Engineer: The target is a bacterial HIT family protein, with this sequence: MPRATNELYKGPGGTVVLPRKLFLDRADGGHLIVYPPKRVWEQSELSAVELAHWSFLVAAVGRAMIDVLPQLEGGCVNYFEAGNWALNDAAPPKGPKRALEHRRVHMHIFGRSRTAKHPAWRWGEAPKLPDYRDRNNWGKGFRPLEAKECSAIIKRARALLEGRYAAT

The starting minibinder is: MKYEVLVIQTVTGYDENGELLGQMSEVIVQEVDSEEDYSSDFDEEFEEEIKEDYGDNYKSKTEVAVDEID

Predicted starting complex, target first:
């Protein structure tokens, strides 16, 4: 069941969120999510203006993570949007899934550190994302980005949005 | 003068043997007139999620970042 997520920033491009349950540790690169300005099944359902602003926010956050987080020096970010392919009628709660609640575009942004220690995030290898059904074993012991890191990332992303990515 | 205050409350949960179960965070963003005028009380929904996942076996940490916005 979807719950309210931790919103760090809201603007024309959507919402930046610190996930409550993480796919990787902050030391290995950190994890943020960027939602578009409206709930859609597919990216192609966003208007041109919405898609542009969302794209700018996504890029600004990814760049800001690299700029702010020392563990990302010489590294990169990964942008991952998978849709909700795990949606099925047999999963709890049983029955037809309501599309607006279960099929929402969102962009995972994963920091990729050259010194990542967790085997799922080794530099030079494709990420090994968690099995959505095995939630109790994924995220165990992973640390979120810290408040000062999040604040600095949002501040930097805002600067990029107002400069490099200023909308017309 | 205005400030944007980011409060992150991180809860670390443990099982009955003291082994790490995981961590969760709650984020609160507030605009205040003084750097000291922010709230760090747990949200009721967050407290319920902590109890559901970790019971009473958890530790918490509060982190604050303050940014002047005027």

Analyst: All structures and binding changes here come from computational prediction, not from observation.

Engineer: What does E26→D/A65→V do for the binder?

Analyst: Predicted binding is improved. On the binder's second strand, E26 only grazes the target's N6, whereas the shorter D26 forms a salt bridge with target R20. On the third strand, valine keeps alanine's contacts with A147 and K148 of the target helix and also reaches S151. Either could explain the gain, and this design becomes the template.

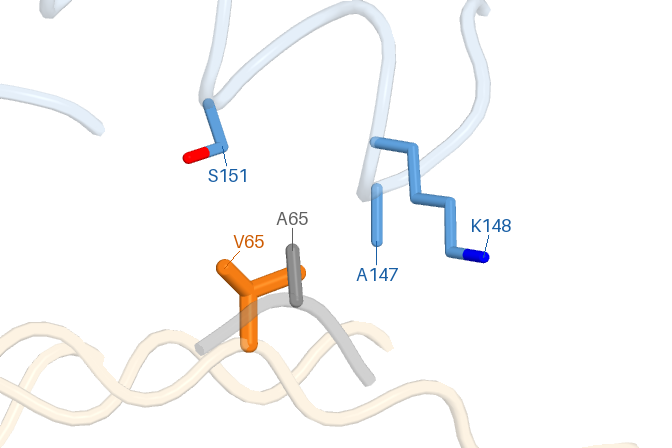
A65→V beside target A147, K148 and S151, with the old side chain gray, the new one orange and target residues blue. Only one of the repeated predictions is pictured each time, with dashes for its possible hydrogen bonds; the text follows the consensus of the predictions, so the two can differ.

Engineer: How about F46→W, in the binder's helix?

Analyst: Predicted binding is essentially unchanged, so the template stays. Either aromatic ring lies against the target's R20, and the larger one finds no new partner. Binder V27 loses a backbone hydrogen bond to target N6, at no evident net cost.

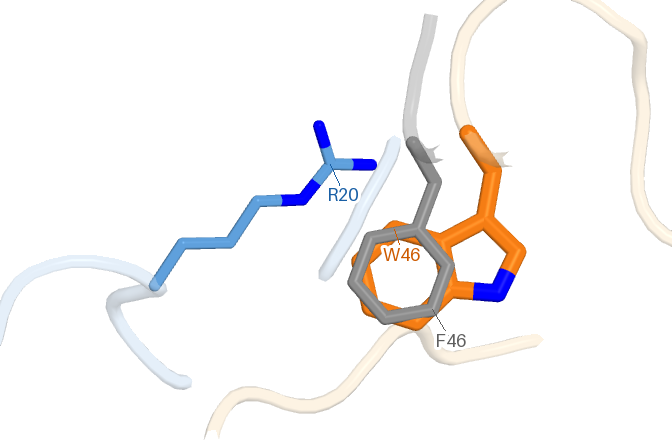
F46→W beside target R20.

Engineer: And L6→V/I28→Y/E49→D?

Analyst: This design ranks worse, and its placement on the target is uncertain. In the template, binder L6 touches target S151, E49 forms salt bridges with target R3 and R20, and I28 has no consistent partner. Shortening L6 or E49 may put their partners out of reach, but the mutations can't be judged separately.

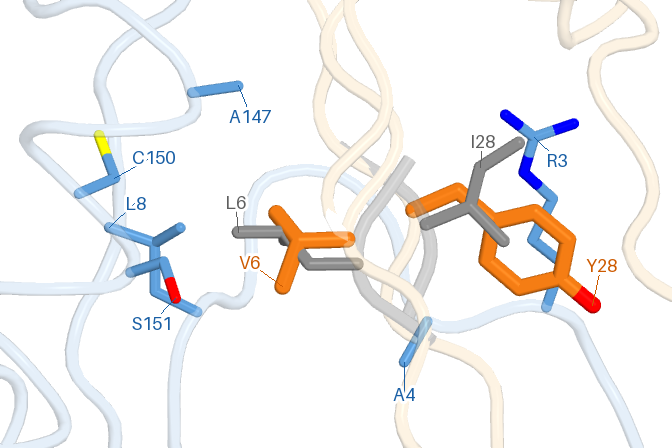
L6→V and I28→Y with target R3, A4, L8, A147, C150 and S151.

Engineer: What happens with S25→A/E45→D?

Analyst: The calculation shows no real preference, so neither is kept. Alanine on the second strand preserves serine's backbone hydrogen bond to target N6 and its contact with P144, suggesting the hydroxyl is dispensable. In the binder's helix, D45 gives up the salt bridge to target R3 and only brushes R20, while binder M24 gains contact with target K21.

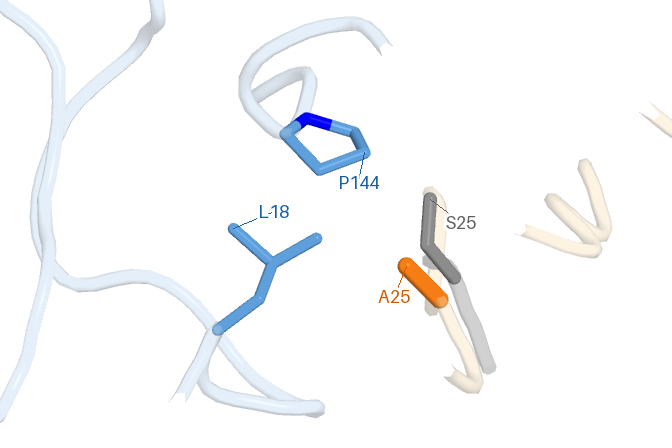
S25→A beside target L18 and P144.

Engineer: What about V65→L alone?

Analyst: Predicted affinity falls. Valine rests against target A147, K148 and S151, but leucine keeps only K148. Binder E4 also loses its salt bridge to target R158, and contacts shift along the second strand. Valine's compact, branched shape probably fits this part of the target helix better.

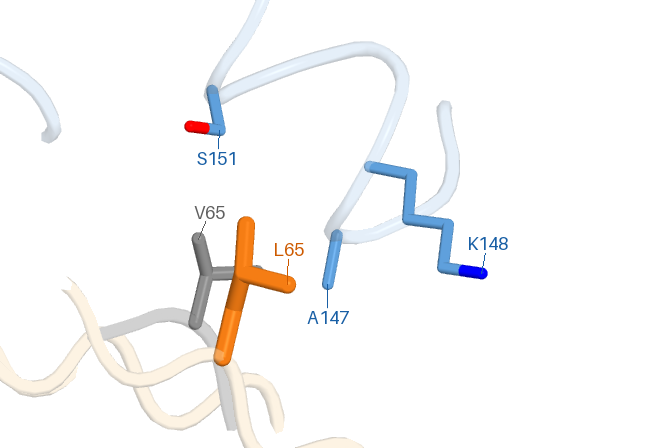
V65→L beside target A147, K148 and S151.

Engineer: How does E4→Q/E45→N fare?

Analyst: It ranks about level with the template, which stays. Binder Q4 drops the salt bridge to target R158, and N45 drops the one to R3, merely skimming target A4. These charge pairs appear to contribute little, as is common for salt bridges exposed to water.

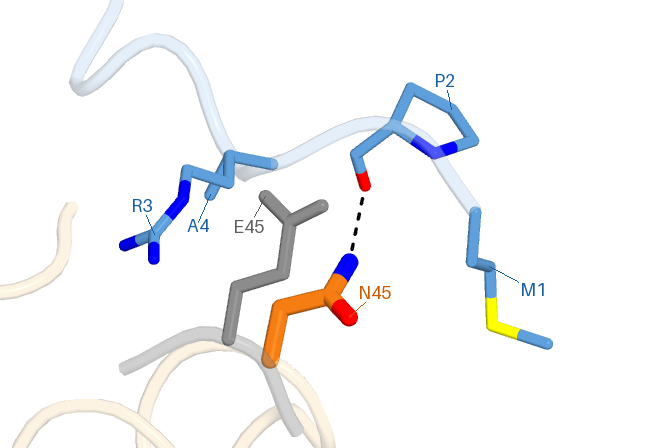
E45→N near target M1, P2, R3 and A4.

Engineer: And T10→F/D53→W/D67→W?

Analyst: That brings a large predicted loss, with no reliable arrangement of the complex. In the template, binder T10 touches target P144, while D53 and D67 pair with target K21 and K155. Bulky aromatics remove both charges and may crowd the interface, though no single mutation can be blamed.

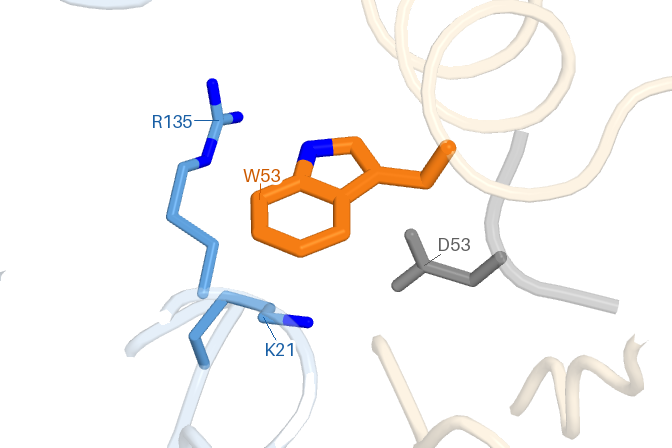
D53→W near target K21 and R135.

Engineer: What does L6→E do on the first strand?

Analyst: It is strongly disfavored by the calculation, which can no longer place the binder with confidence. The template's leucine touches target S151, close to L8, A147 and C150. That patch is largely nonpolar, so a carboxylate would probably shed its water without finding a compensating charge.

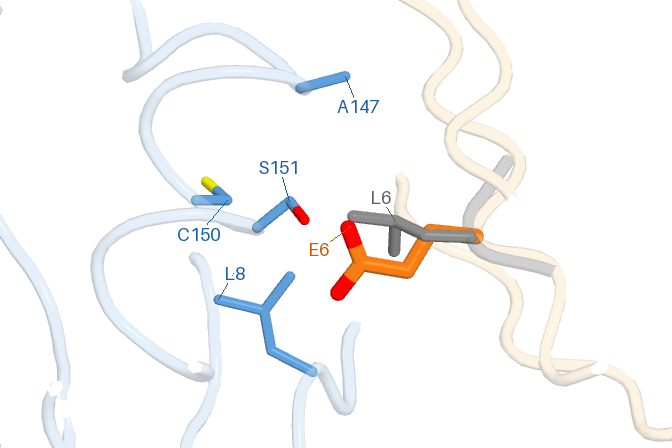
L6→E laid onto the template's pose, with target L8, A147, C150 and S151.

Engineer: How about L6→I/D53→F?

Analyst: Predicted binding is sharply reduced, and the binding mode is unresolved. Isoleucine keeps the binder's position 6 nonpolar but branches nearer the backbone, which may alter its fit by target S151. Phenylalanine cannot make D53's salt bridge to target K21. Either change could be responsible.

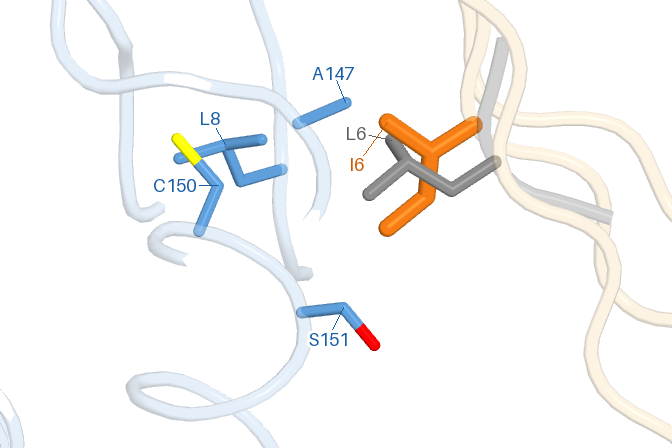
L6→I with target L8, A147, C150 and S151.

Engineer: And Q23→W/V65→M?

Analyst: Predicted affinity drops. On the second strand, Q23 touches R143 and P144 of a target loop, and tryptophan extends that to G141 and F142. M65 keeps valine's partners. Elsewhere, binder M24 meets target K21 and binder D43 pairs with R20, while V27's hydrogen bond to target N6 goes. The contacts don't readily explain the loss, and touching more of the target is no guarantee of a gain.

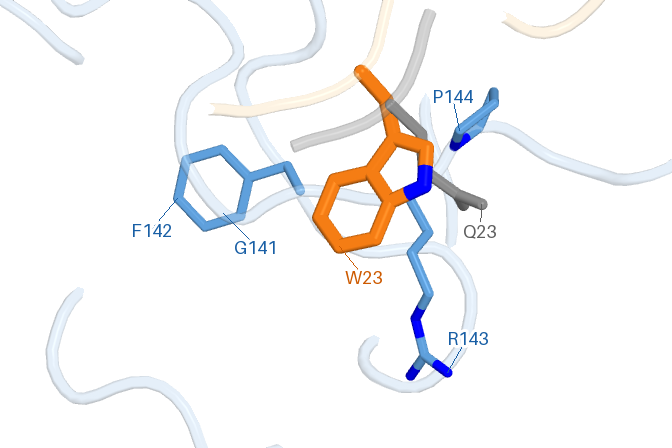
Q23→W beside target G141, F142, R143 and P144.

Engineer: What about D43→L, in a binder loop?

Analyst: It ranks far worse, and no dependable pose emerges. D43 has no lasting contact with the target in the template, so direct contacts don't account for this. Perhaps the loop leading into the binder's helix needs a small polar residue to hold its shape.

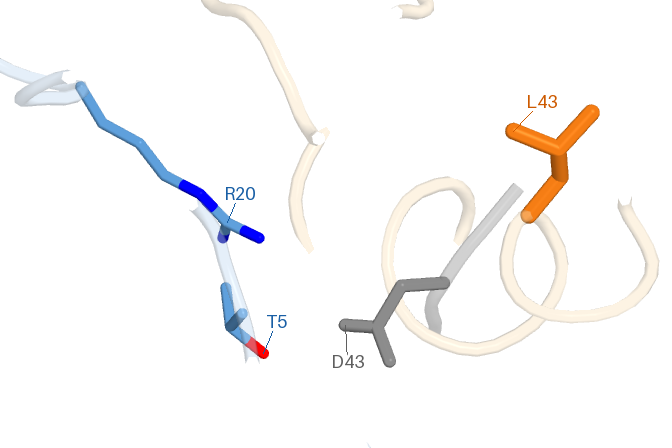
D43→L near target T5 and R20.

Engineer: How does L6→H/Q23→W/E49→W come out?

Analyst: As a large predicted loss, with the binder's position left in doubt. It replaces the leucine by target S151 with a polar ring, adds bulk by R143 and P144, and removes the acid that pairs with R3 and R20. Their separate effects are unknown.

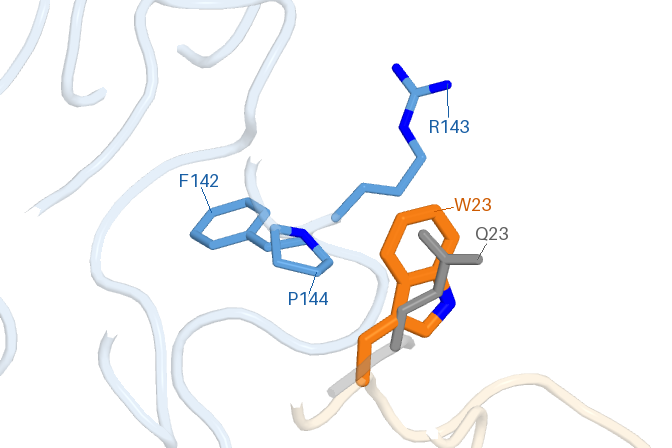
Q23→W near target F142, R143 and P144.

Engineer: And F46→Q/E63→K?

Analyst: Predicted affinity falls steeply, and the docking is unreliable. Binder E63, on the third strand, sits near the like-charged target E146, so lysine might look attractive. But E63 also hydrogen-bonds to the backbone of target A147, which lysine is unlikely to reproduce. F46→Q additionally removes the ring against target R20, so the cause is ambiguous.

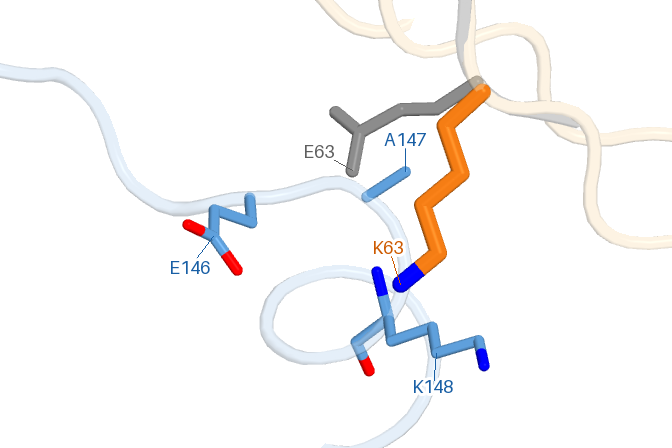
E63→K laid onto the template's pose, with target E146, A147 and K148.

Engineer: What comes of L21→R/E49→P?

Analyst: The calculation heavily disfavors it and settles on no clear pose. Binder L21 only brushes target K140 and G141, and arginine would bring positive charge near that lysine. Proline removes E49's salt bridges to target R3 and R20 and may also kink the binder's helix.

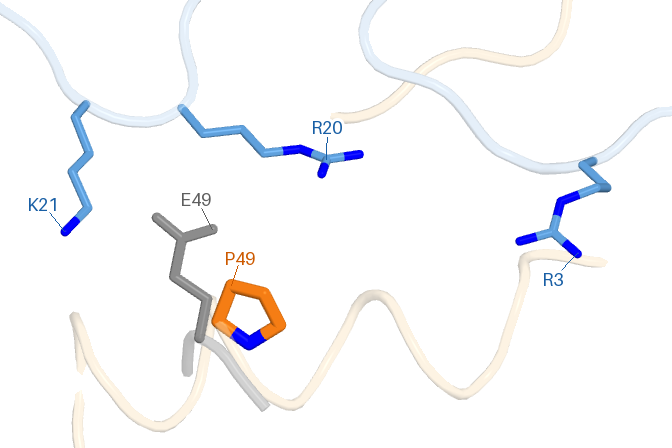
E49→P near target R3, R20 and K21.

Engineer: How about Q23→I?

Analyst: Predicted binding is greatly improved, making this the new template. Glutamine lies against target R143 and P144. Isoleucine contacts G141 and R143, and its backbone hydrogen-bonds to the backbone of K140. Binder L20 also gains a backbone hydrogen bond to K140. Isoleucine favors an extended strand, so it may hold this edge of the binder in a shape that pairs with the target loop.

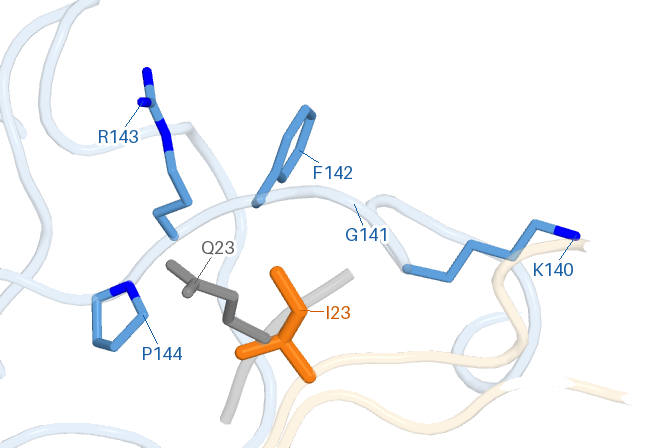
Q23→I beside target K140, G141, F142, R143 and P144.

Engineer: And S25→P/D43→S/I50→L on that template?

Analyst: Predicted affinity rises, and all three are carried forward. Binder P25 keeps the backbone hydrogen bond to target N6 and loses the one to R20, but nestles against L18, R20 and P144. S43 lightly touches target R3 and R20, while position 50 stays clear of the target. Binder E45 now pairs with R20, though the E4 salt bridge and L20 hydrogen bond disappear. Proline's snug fit is a plausible cause, but it isn't tested alone.

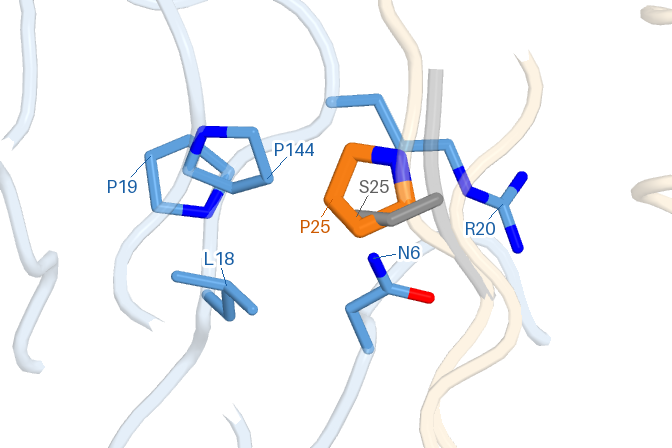
S25→P with target N6, L18, P19, R20 and P144.

Engineer: What does E63→V do?

Analyst: It ranks much worse. Valine ends the like-charge pairing with target E146 and still touches A147, but cannot hydrogen-bond to that residue's backbone. Binder L6, I8 and I23 also lose contact with target A147, L18 and G141, respectively. The glutamate seems to anchor the start of the target helix, and that apparently outweighs any repulsion.

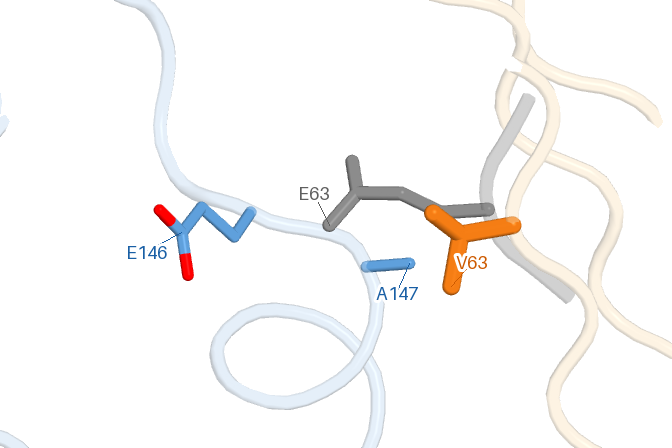
E63→V beside target E146 and A147.

Engineer: And I23→V/D26→P/E45→G?

Analyst: Predicted binding is severely reduced, with no trustworthy model of the complex. Valine trims the side chain against target G141, and the other mutations remove salt bridges to target R20. Proline may also disturb the binder's strand, and glycine may loosen its helix, so several explanations fit.

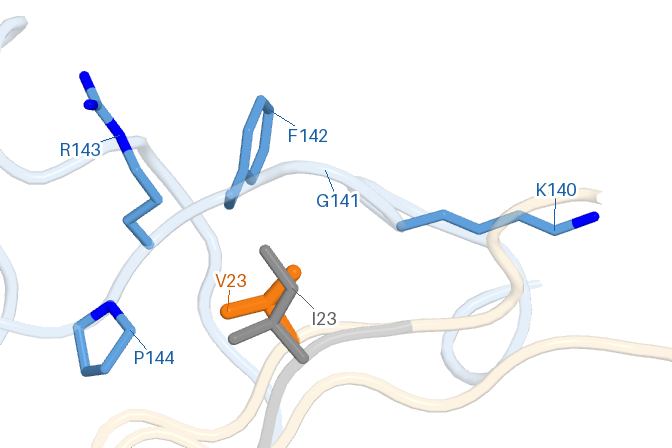
I23→V laid onto the template's pose, with target K140, G141, F142, R143 and P144.

Engineer: What about P25→L/V29→I?

Analyst: The result is a large predicted loss. Binder L25 keeps proline's partners, and I29 presses against target L8, which valine only grazes. However, binder L6 loses contact with target S151, and E45 loses its salt bridge to R20. The extra bulk, or the loss of proline's rigidity, may shift the binder, but the contacts don't settle it.

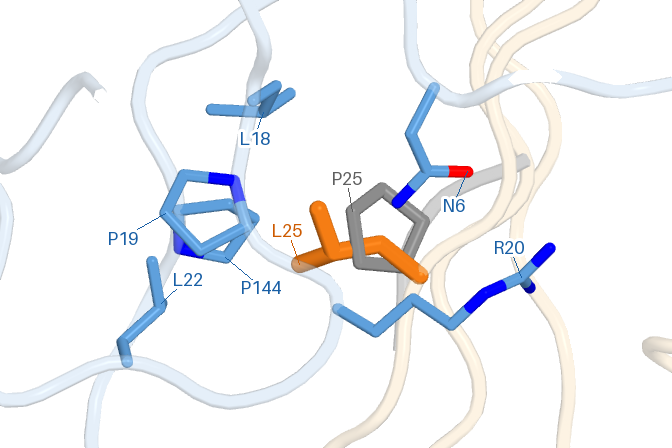
P25→L with target N6, L18, P19, R20, L22 and P144.

Engineer: Which design is best overall?

Analyst: The template carrying Q23→I/S25→P/E26→D/D43→S/I50→L/A65→V ranks far better than the start, and its interface is predicted with confidence. Its sequence is: MKYEVLVIQTVTGYDENGELLGIMPDVIVQEVDSEEDYSSDFSEEFEEELKEDYGDNYKSKTEVVVDEID

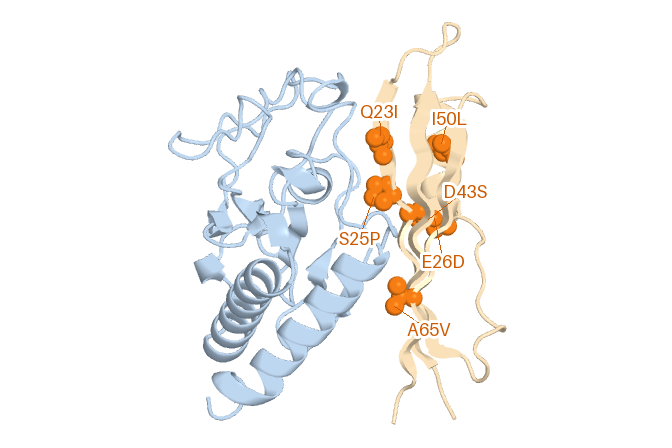
The whole final complex, with the target pale blue, the binder pale orange and side chains that differ from the start as orange spheres.

Engineer: So what does this target want from a binder?

Analyst: The predictions favor a strand surface of modestly sized nonpolar residues. Binder L6, I8 and V27 cover the patch formed by target L8, L18, A147, C150 and S151, with T10 against P144. Valine at 65 suits the target helix better than leucine. Isoleucine at 23, with its backbone paired to target K140, gives the clearest single gain, and proline at 25 fits among target L18, R20 and P144.

Around that surface, the favored design meets basic residues with acids. Binder D26, E45 and E49 pair with target R20, which F46 also rests against, while D53 pairs with K21 and D67 with K155. Most of these are changed only in combination, so their individual worth is uncertain, and the salt bridges from binder E4 and E45 to target R158 and R3 appear expendable. Glutamate is favored at 63, probably for its hydrogen bond to the backbone of target A147.

The calculations argue against a negative charge at binder position 6, leucine at 43, where aspartate and serine are both tolerated, and valine at 63. They also give no support to adding bulky aromatics simply to cover more of the target.